Edits to a minibinder against a cyanobacterial CP12 protein

The target is a CP12 domain-containing protein from Cyanophyceae. Its site is a helical surface where alanines and larger nonpolar side chains lie beside several acidic residues.

Target sequence: MSTTLELINAQVDVVEEQMTALEAAILAAVNEARNTCKINGDASSSCAVAWDIVEELHAEKAHRQQNQKLKNNFEIYCDENPEADECRVYDV

Starting binder, 78 residues: SELALIKALAMLLSKIASKVPSKEIRKELIRIFLDFLDQPSYSKKKVEEFLEKVEEKLKNYPNKDIENYIAAFKIAMQ

The predicted pose of the binder on its target:
């Protein structure tokens, strides 16, 4: 009986702990876009702008995730291989 | 909580941006918001500084709805 509730609570806790400020902002923007489009119509300019805001936040999240992976993997590789050409700082 | 504040600020930003016709100004507002999110904590002073930056960016685009959204948020924050 309580095992299912415990798993649901653990999943909620994990989501909240993993949720970043940016992810919370994206969820809020999605909810606002859905409300705006419901009230003003899917063809309204306010609906289009609301989804543009969601897209901009999602792009930033994707950009940060890509940079974070590159930094982590690249930093580890370069710490182990400081003389590698790709680890040297080239102007440009 | 900090998550609730972030969600309220994102909602405020979305409402403000819907009244701004310039895509470039909307992108600048989003950048101001992202810089706020990157701070280690969200004090009342930091929220007030964020709102001042938004108001400064919009100083040449007076809009009563935007003014009302910001004023209502400031009251709710007290």
């Amino acid at each position: 009986m309580s095992t299912t509730l415990e798993l649901i609570n653990a999943q909620v806790d994990v989501v909240e702990e993993q949720m970043t400020a940016l992810e919370a902002a994206i969820l809020a923007a999605v909810n606002e876009a859905r409300n705006t489009c419901k009230i003003n119509g899917d063809a309204s300019s306010s609906c289009a702008v609301a989804w543009d805001i969601v897209e901009e936040l999602h792009a930033e999240k994707a950009h940060r995730q890509q940079n974070q992976k590159l930094k982590n993997n690249f930093e580890i590789y370069c710490d182990e291989n400081p003389e590698a050409d790709e680890c040297r700082v080239y102007d440009v | 909580s900090e998550l609730a504040l972030i969600k309220a600020l994102a909602m405020l930003l979305s409402k403000i941006a819907s009244k701004v016709p310039s895509k470039e100004i909307r992108k600048e507002l989003i950048r101001i918001f992202l810089d706020f999110l990157d701070q280690p904590s969200y004090s009342k002073k930091k929220v007030e500084e964020f709102l001042e930056k938004v108001e400064e960016k919009l100083k040449n685009y007076p809009n009563k709805d935007i003014e009302n959204y910001i004023a209502a948020f400031k009251i709710a924050m007290q």

The binder meets the target with its first two helices. All structures and binding effects here are computed by a model, and none is measured. Each trial is compared with the parent, the best design up to that point.

Trial 1. Should p.Ile6Tyr and p.Lys15His be adopted, the target is predicted to be held far more weakly. In the parent's first helix, Ile6 rests on target Ala21 and Ala25, and Lys15 lies against target Glu32. The variant cannot be placed reliably, so its contacts offer no explanation. The starting design remains the parent.

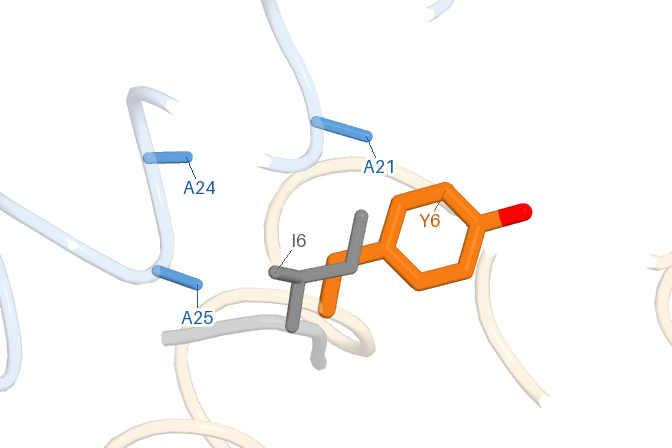
The p.Ile6Tyr edit near target Ala21, Ala24 and Ala25, with the old side chain gray, the new one orange and target residues blue. These views use one predicted model apiece and draw its polar contacts as dashes; only those that persist from model to model count as bonds in the text.

Trial 2. Under p.Lys7Ala and p.Lys15Arg, predicted binding is better. Ala7 gives up the lysine's packing on target Ala24 and Ala28, only grazing the latter. Arg15 keeps the contact with target Glu32 and adds a salt bridge, plausibly because its broad guanidinium group pairs well with a carboxylate. Binder Lys27 also gains a salt bridge, to target Glu56. Both edits carry forward.

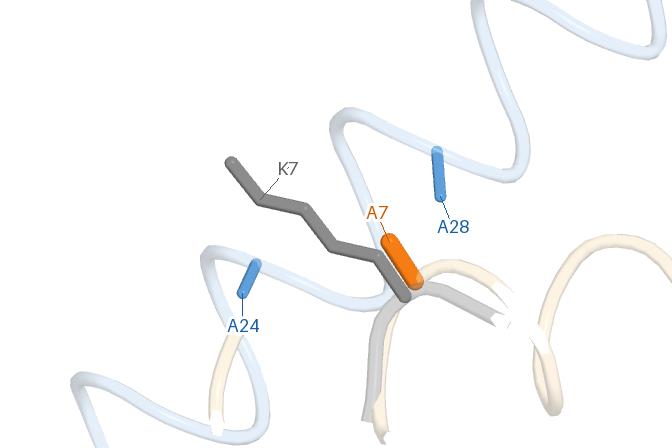
The p.Lys7Ala edit beside target Ala24 and Ala28.

Trial 3. Together, p.Met11Thr and p.Ile30Val push predicted binding upward. Thr11 settles against target Glu32, which methionine only brushed. In the second helix, Val30 keeps the contact with target Glu56 but loses target Ile53, and the binder's Lys27 salt bridge disappears. These mixed changes do not readily explain the gain. This variant becomes the parent.

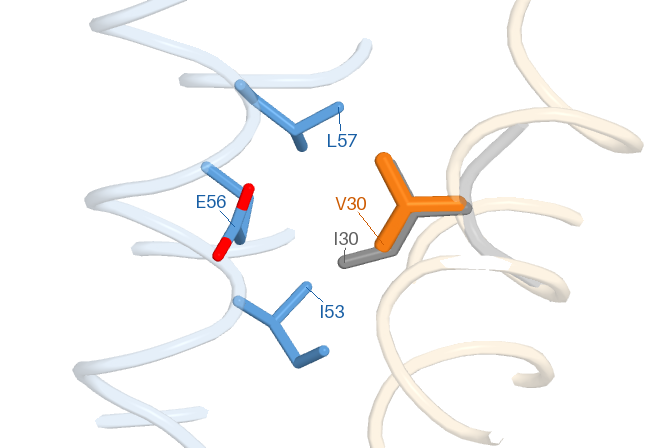
The p.Ile30Val edit with target Ile53, Glu56 and Leu57.

Trial 4. With p.Ile6Ser and p.Ala17Gln adopted, the modelled hold on the target is much weaker. Ile6 spans target Ala21, Ala24 and Ala25, whereas serine reaches only Ala21. Gln17 touches target Ile53 as alanine does, but binder Thr11 leaves target Glu32. Both edits put polar groups against nonpolar surface, a likely cost, and neither is kept.

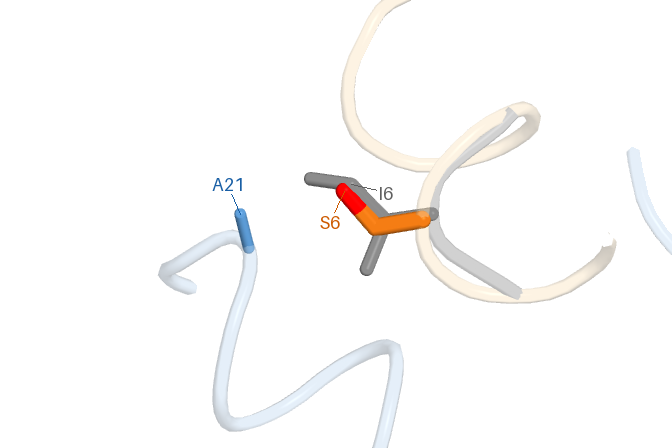
The p.Ile6Ser edit at target Ala21, with the old binder overlaid on the new pose.

Trial 5. Under p.Lys27Arg and p.Arg31Pro, computed binding is worse. Arg27 turns a packing contact with target Glu56 into a salt bridge, while Pro31 forfeits the bridge to target Glu60 and makes no lasting contact. Proline also lacks the backbone NH that a helix needs, so it may unsettle the second helix. The parent stays.

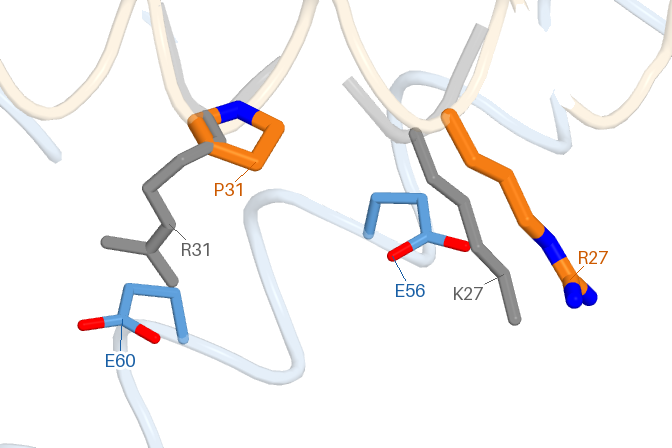
The p.Lys27Arg and p.Arg31Pro edits facing target Glu56 and Glu60.

Trial 6. Basically, p.Leu3Phe and p.Ile6Val leave predicted binding where it is. Phe3 lies on target Thr20 and Ala21, improving on leucine's glancing contact. Val6 still covers target Ala24 and Ala25 but releases Ala21. The larger residue may make up for the smaller, and the parent is retained.

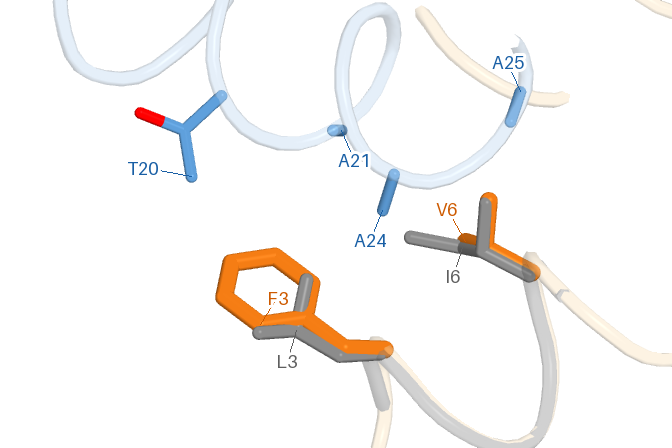
The p.Ile6Val and p.Leu3Phe edits over target Thr20, Ala21, Ala24 and Ala25.

Trial 7. Should p.Leu13Phe and p.Asp38Gln be adopted, the target is expected to be held more weakly. Phe13 only skims target Ile53 and Leu57, adding little over leucine. Gln38 keeps a backbone hydrogen bond with target Gln18, but its link to target Arg64 changes from a salt bridge to a hydrogen bond. Binder Arg31 loses its bridge to target Glu60, while binder Lys23 gains one to target Asp52. No single cause stands out, and the pair is dropped.

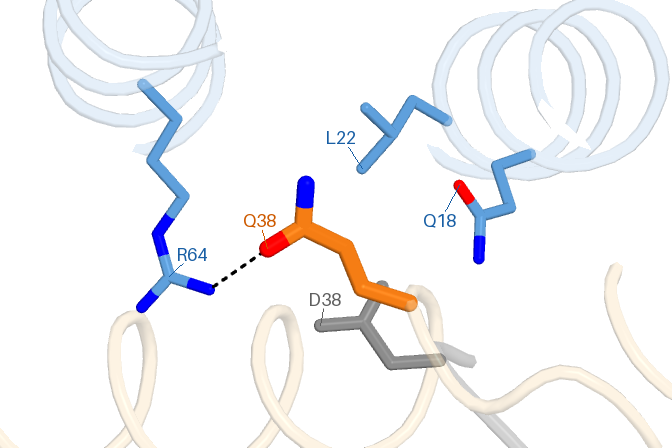
The p.Asp38Gln edit with target Gln18, Leu22 and Arg64.

Trial 8. Under p.Ser14Val and p.Ser18Gln, modelled binding is better. Ser14 packs only against target Glu32, whereas valine also reaches target Ala29, Ala50 and Ile53, apparently filling a largely nonpolar recess. Binder Gln18 keeps serine's contact with target Ser46 and extends to pack against and hydrogen bond with target Thr36. Binder Leu13 and Val30 also close onto target Ile53. Either edit could contribute, and both enter the new parent.

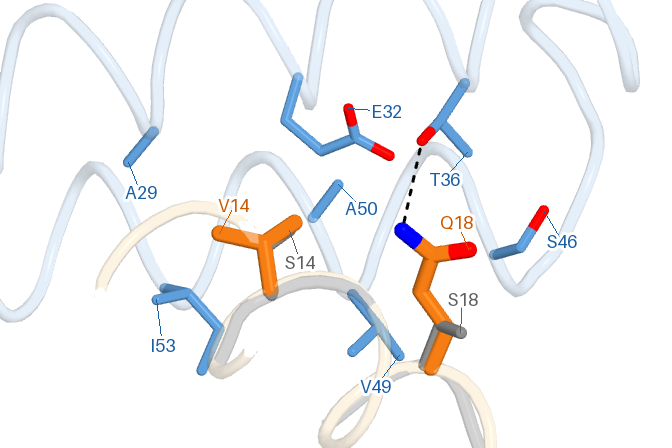
The p.Ser14Val and p.Ser18Gln edits among target Ala29, Glu32, Thr36, Ser46, Ala50 and Ile53.

Trial 9. In the model, p.Leu37Val and p.Asp38His move binding essentially nowhere. Near the end of the second helix, Val37 touches target Ala21 in place of Leu22. His38 replaces the salt bridge to target Arg64 with packing on that residue and hydrogen bonds to it and target Glu60. These look like even trades, and the parent stands.

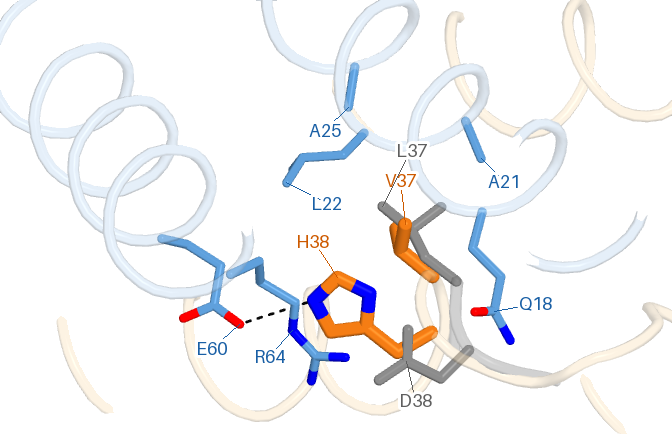
The p.Asp38His and p.Leu37Val edits near target Ala21, Leu22, Glu60 and Arg64.

Trial 10. If p.Lys27Arg and p.Leu37Ala are adopted, the predicted hold is weaker. Arg27 again bridges to target Glu56, and binder Asp35 gains a bridge to target Arg64. Ala37, however, loses target Leu22 and scarcely reaches target Ala21. Lost nonpolar packing may outweigh the new ion pairs, though Arg27 has now appeared in two weaker variants and could share the blame. Neither edit is kept.

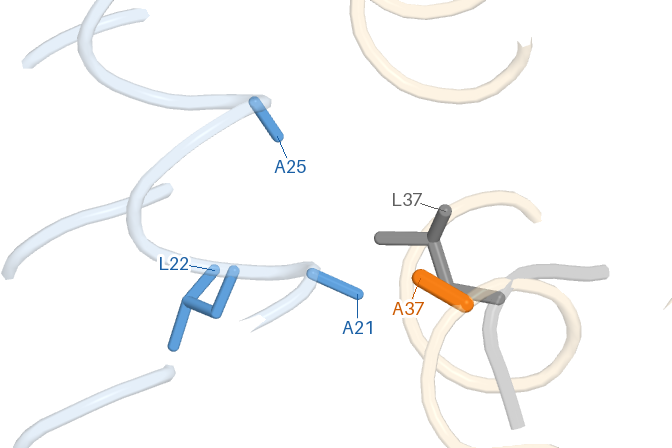
The p.Leu37Ala edit opposite target Ala21, Leu22 and Ala25.

Trial 11. Under p.Arg15Lys and p.Gln18Phe, binding is predicted to be worse. Lys15 still touches target Glu32, but without a salt bridge. Phe18 packs on target Ser46 and Val49, abandoning target Thr36, with which its ring cannot form the amide's hydrogen bond. The lost polar links are a likely cause, and the parent is unchanged.

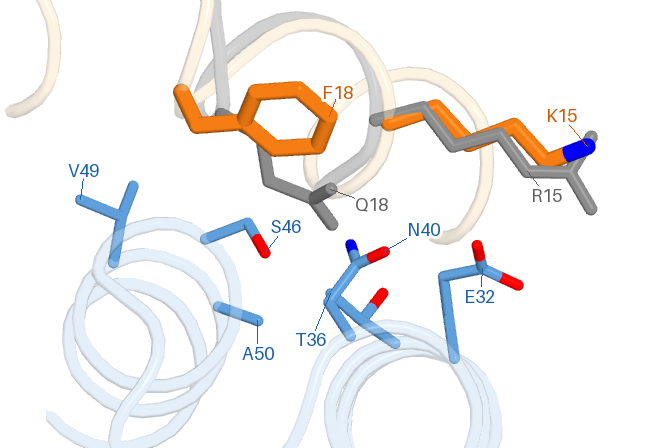
The p.Gln18Phe and p.Arg15Lys edits with target Glu32, Thr36, Ser46 and Val49.

Trial 12. Together, p.Arg26Leu and p.Leu34Arg push computed binding sharply downward. Leu26 preserves the packing on target Val49 but removes a positive charge near an acidic surface. Arg34 gives up leucine's packing on target Glu60 and merely grazes target Glu56, Glu60 and Arg64. Binder Lys27 and Val30 lose contacts too, suggesting that the second helix sits less well. The pair is discarded.

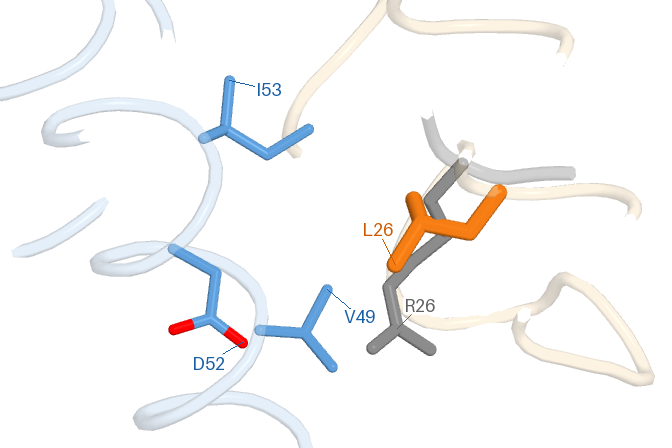
The p.Arg26Leu edit near target Val49, Asp52 and Ile53.

Trial 13. Should p.Ala7Gly and p.Tyr42Arg be adopted, the target is predicted to be held about as tightly. Gly7, like alanine, only brushes target Ala28. In a binder loop, Arg42 swaps tyrosine's faint contact with target Ala21 for a salt bridge to target Glu17. An ion pair at the rim may be worth little, or glycine's poor helix propensity may offset it. The parent stays.

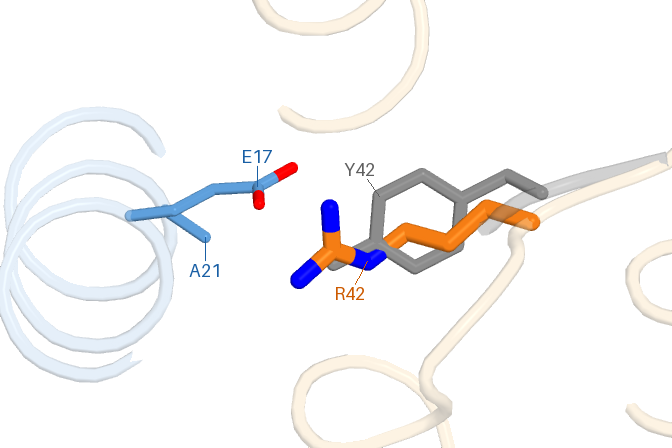
The p.Tyr42Arg edit with target Glu17 and Ala21.

Trial 14. Under p.Ile6Met and p.Leu13Val, modelled binding is essentially unaffected. Met6 retains only target Ala21, and Val13 loses target Ile53. Binder Leu3 and Leu37 pick up target Ala24 and Gln18, respectively. Methionine has the same reduced footprint as serine in trial 4, which hints that nonpolar character matters more here than exact coverage. Neither edit carries forward.

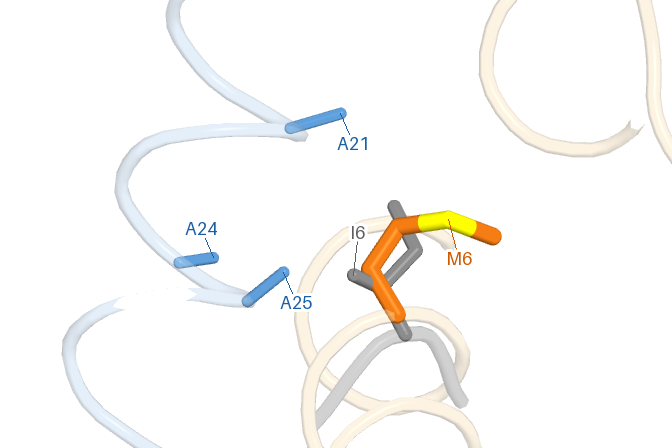
The p.Ile6Met edit above target Ala21, Ala24 and Ala25.

Trial 15. Jointly, p.Thr11Phe and p.Val14Asn push predicted binding downward. Phe11 extends threonine's contact with target Glu32 to Ala28 and Asn31. Asn14 keeps much of valine's packing and hydrogen bonds to the target backbone at Ala29 and Ala50, but binder Leu13 and Val30 come away from target Ile53. The new bonds may not repay the cost of burying an amide. The parent is retained.

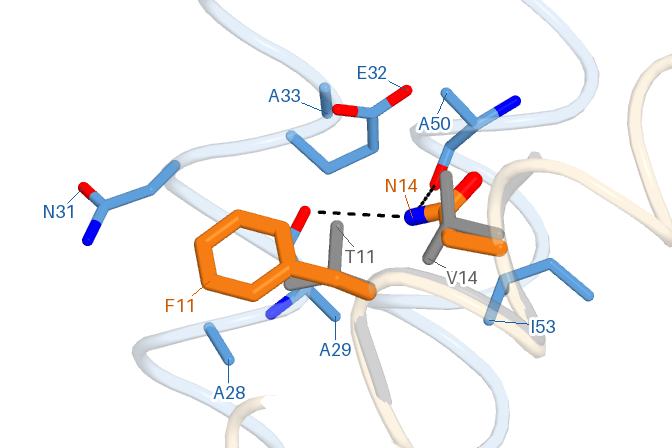
The p.Val14Asn and p.Thr11Phe edits among target Ala28, Ala29, Asn31, Glu32, Ala50 and Ile53.

Trial 16. With p.Thr11Arg and p.Val30Ile adopted, the expected hold is about equal. Arg11 packs on target Ala28 as well as Glu32, without forming a salt bridge. Ile30 touches target Ile53 and Glu56 just as valine does, while binder Lys27 loses Glu56. Both positions seem to allow some latitude, and the parent stands.

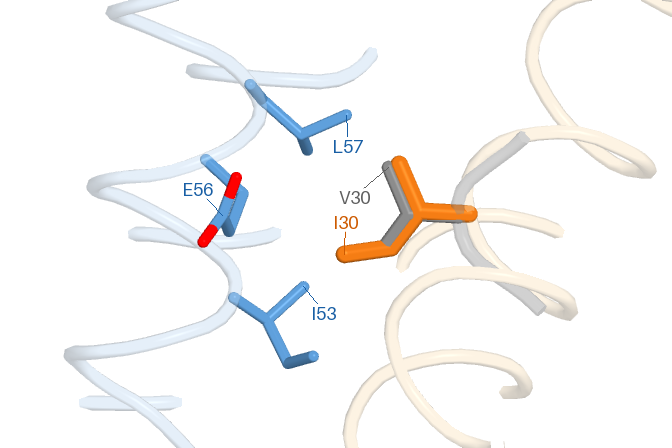
The p.Val30Ile edit beside target Ile53, Glu56 and Leu57.

Trial 17. Under p.Leu34Asn and p.Leu37Met, computed binding is about the same. Asn34, close to leucine in size, keeps the packing on target Glu60 and adds a backbone hydrogen bond with target Arg64. Met37 keeps target Leu22 and gains Ala25. Binder Asp38 loses its bridge to target Arg64, so that ion pair appears dispensable here. The parent is unchanged.

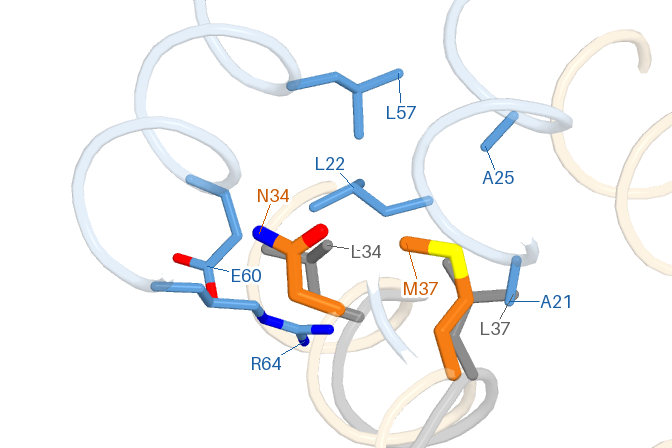
The p.Leu34Asn and p.Leu37Met edits with target Leu22, Ala25, Glu60 and Arg64.

Trial 18. In the model, p.Val14Phe and p.Arg15Lys drive binding steeply downward. Phe14 loses target Ala29 and spreads toward target Ala33 and Thr36, while binder Gln18 loses its hydrogen bond to Thr36. Lys15 makes no lasting contact with the target. The ring is probably too large for the recess, compounding the loss of the bridge to target Glu32. Both edits are dropped.

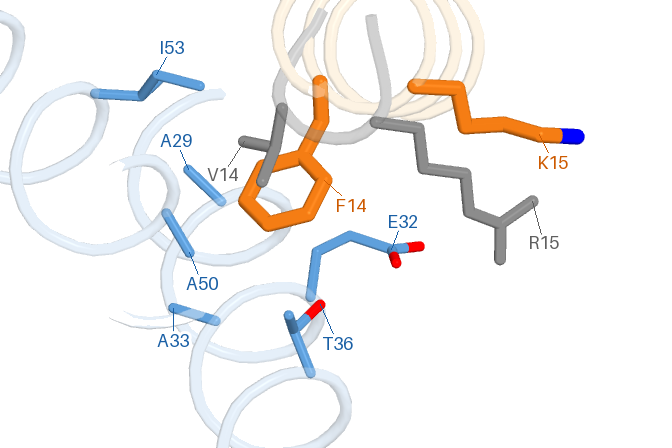
The p.Val14Phe and p.Arg15Lys edits among target Ala29, Glu32, Ala33, Thr36, Ala50 and Ile53.

Trial 19. Should p.Leu3Ser and p.Leu34Trp be adopted, the predicted hold is far weaker. Ser3 loses leucine's packing on target Thr20 and only skims target Ala24. Trp34 keeps target Glu60 and adds Leu22, Lys61 and Arg64, so wider contact is no guarantee of improvement. Alongside the arginine and asparagine results, this suggests a size limit at binder position 34, though Ser3 may also be costly. The parent stays.

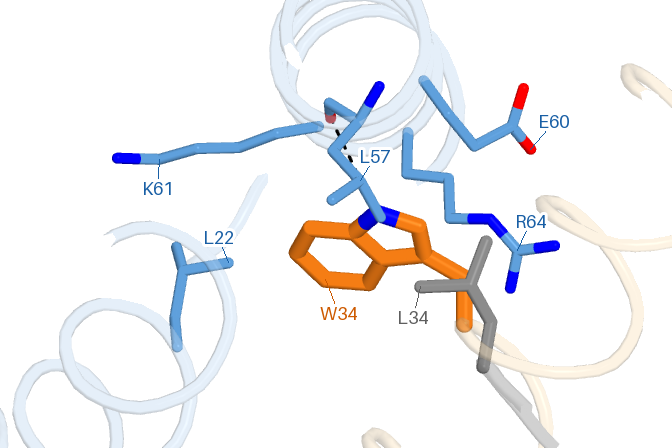
The p.Leu34Trp edit with target Leu22, Leu57, Glu60, Lys61 and Arg64.

The best design overall comes from trial 8 and carries p.Lys7Ala, p.Met11Thr, p.Ser14Val, p.Lys15Arg, p.Ser18Gln and p.Ile30Val. It is predicted to bind far better than the start, with a confidently modelled interface.

Final sequence: SELALIAALATLLVRIAQKVPSKEIRKELVRIFLDFLDQPSYSKKKVEEFLEKVEEKLKNYPNKDIENYIAAFKIAMQ

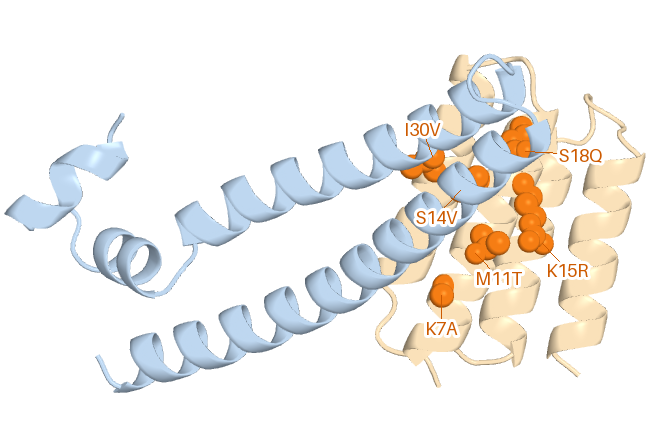
The final complex, with the target pale blue, the binder pale orange and the side chains that differ from the start shown as orange spheres.

Because the edits come in pairs, preferences at single positions are inferences. On the binder's first helix, the predictions favor compact, nonpolar Val14 between target Ala29, Ala50 and Ile53, flanked by Arg15 bridging to target Glu32 and Gln18 hydrogen bonding to target Thr36. Position 6 suits an aliphatic side chain over the target's alanine patch, which binder Ala10 and Phe33 also cover. On the second helix, they favor valine or isoleucine at 30 against target Ile53, Arg31 paired with target Glu60, a medium-sized residue at 34, and a nonpolar residue larger than alanine at 37, near target Ala21 and Leu22.

The predictions discourage serine or tyrosine at binder position 6, asparagine or phenylalanine at 14, a return to lysine at 15, proline at 31, and arginine or tryptophan at 34. Added salt bridges from positions 27 and 42 come with no predicted net gain. Overall, the models favor nonpolar side chains sized to the available space, supported by polar links to target Glu32, Thr36 and Glu60.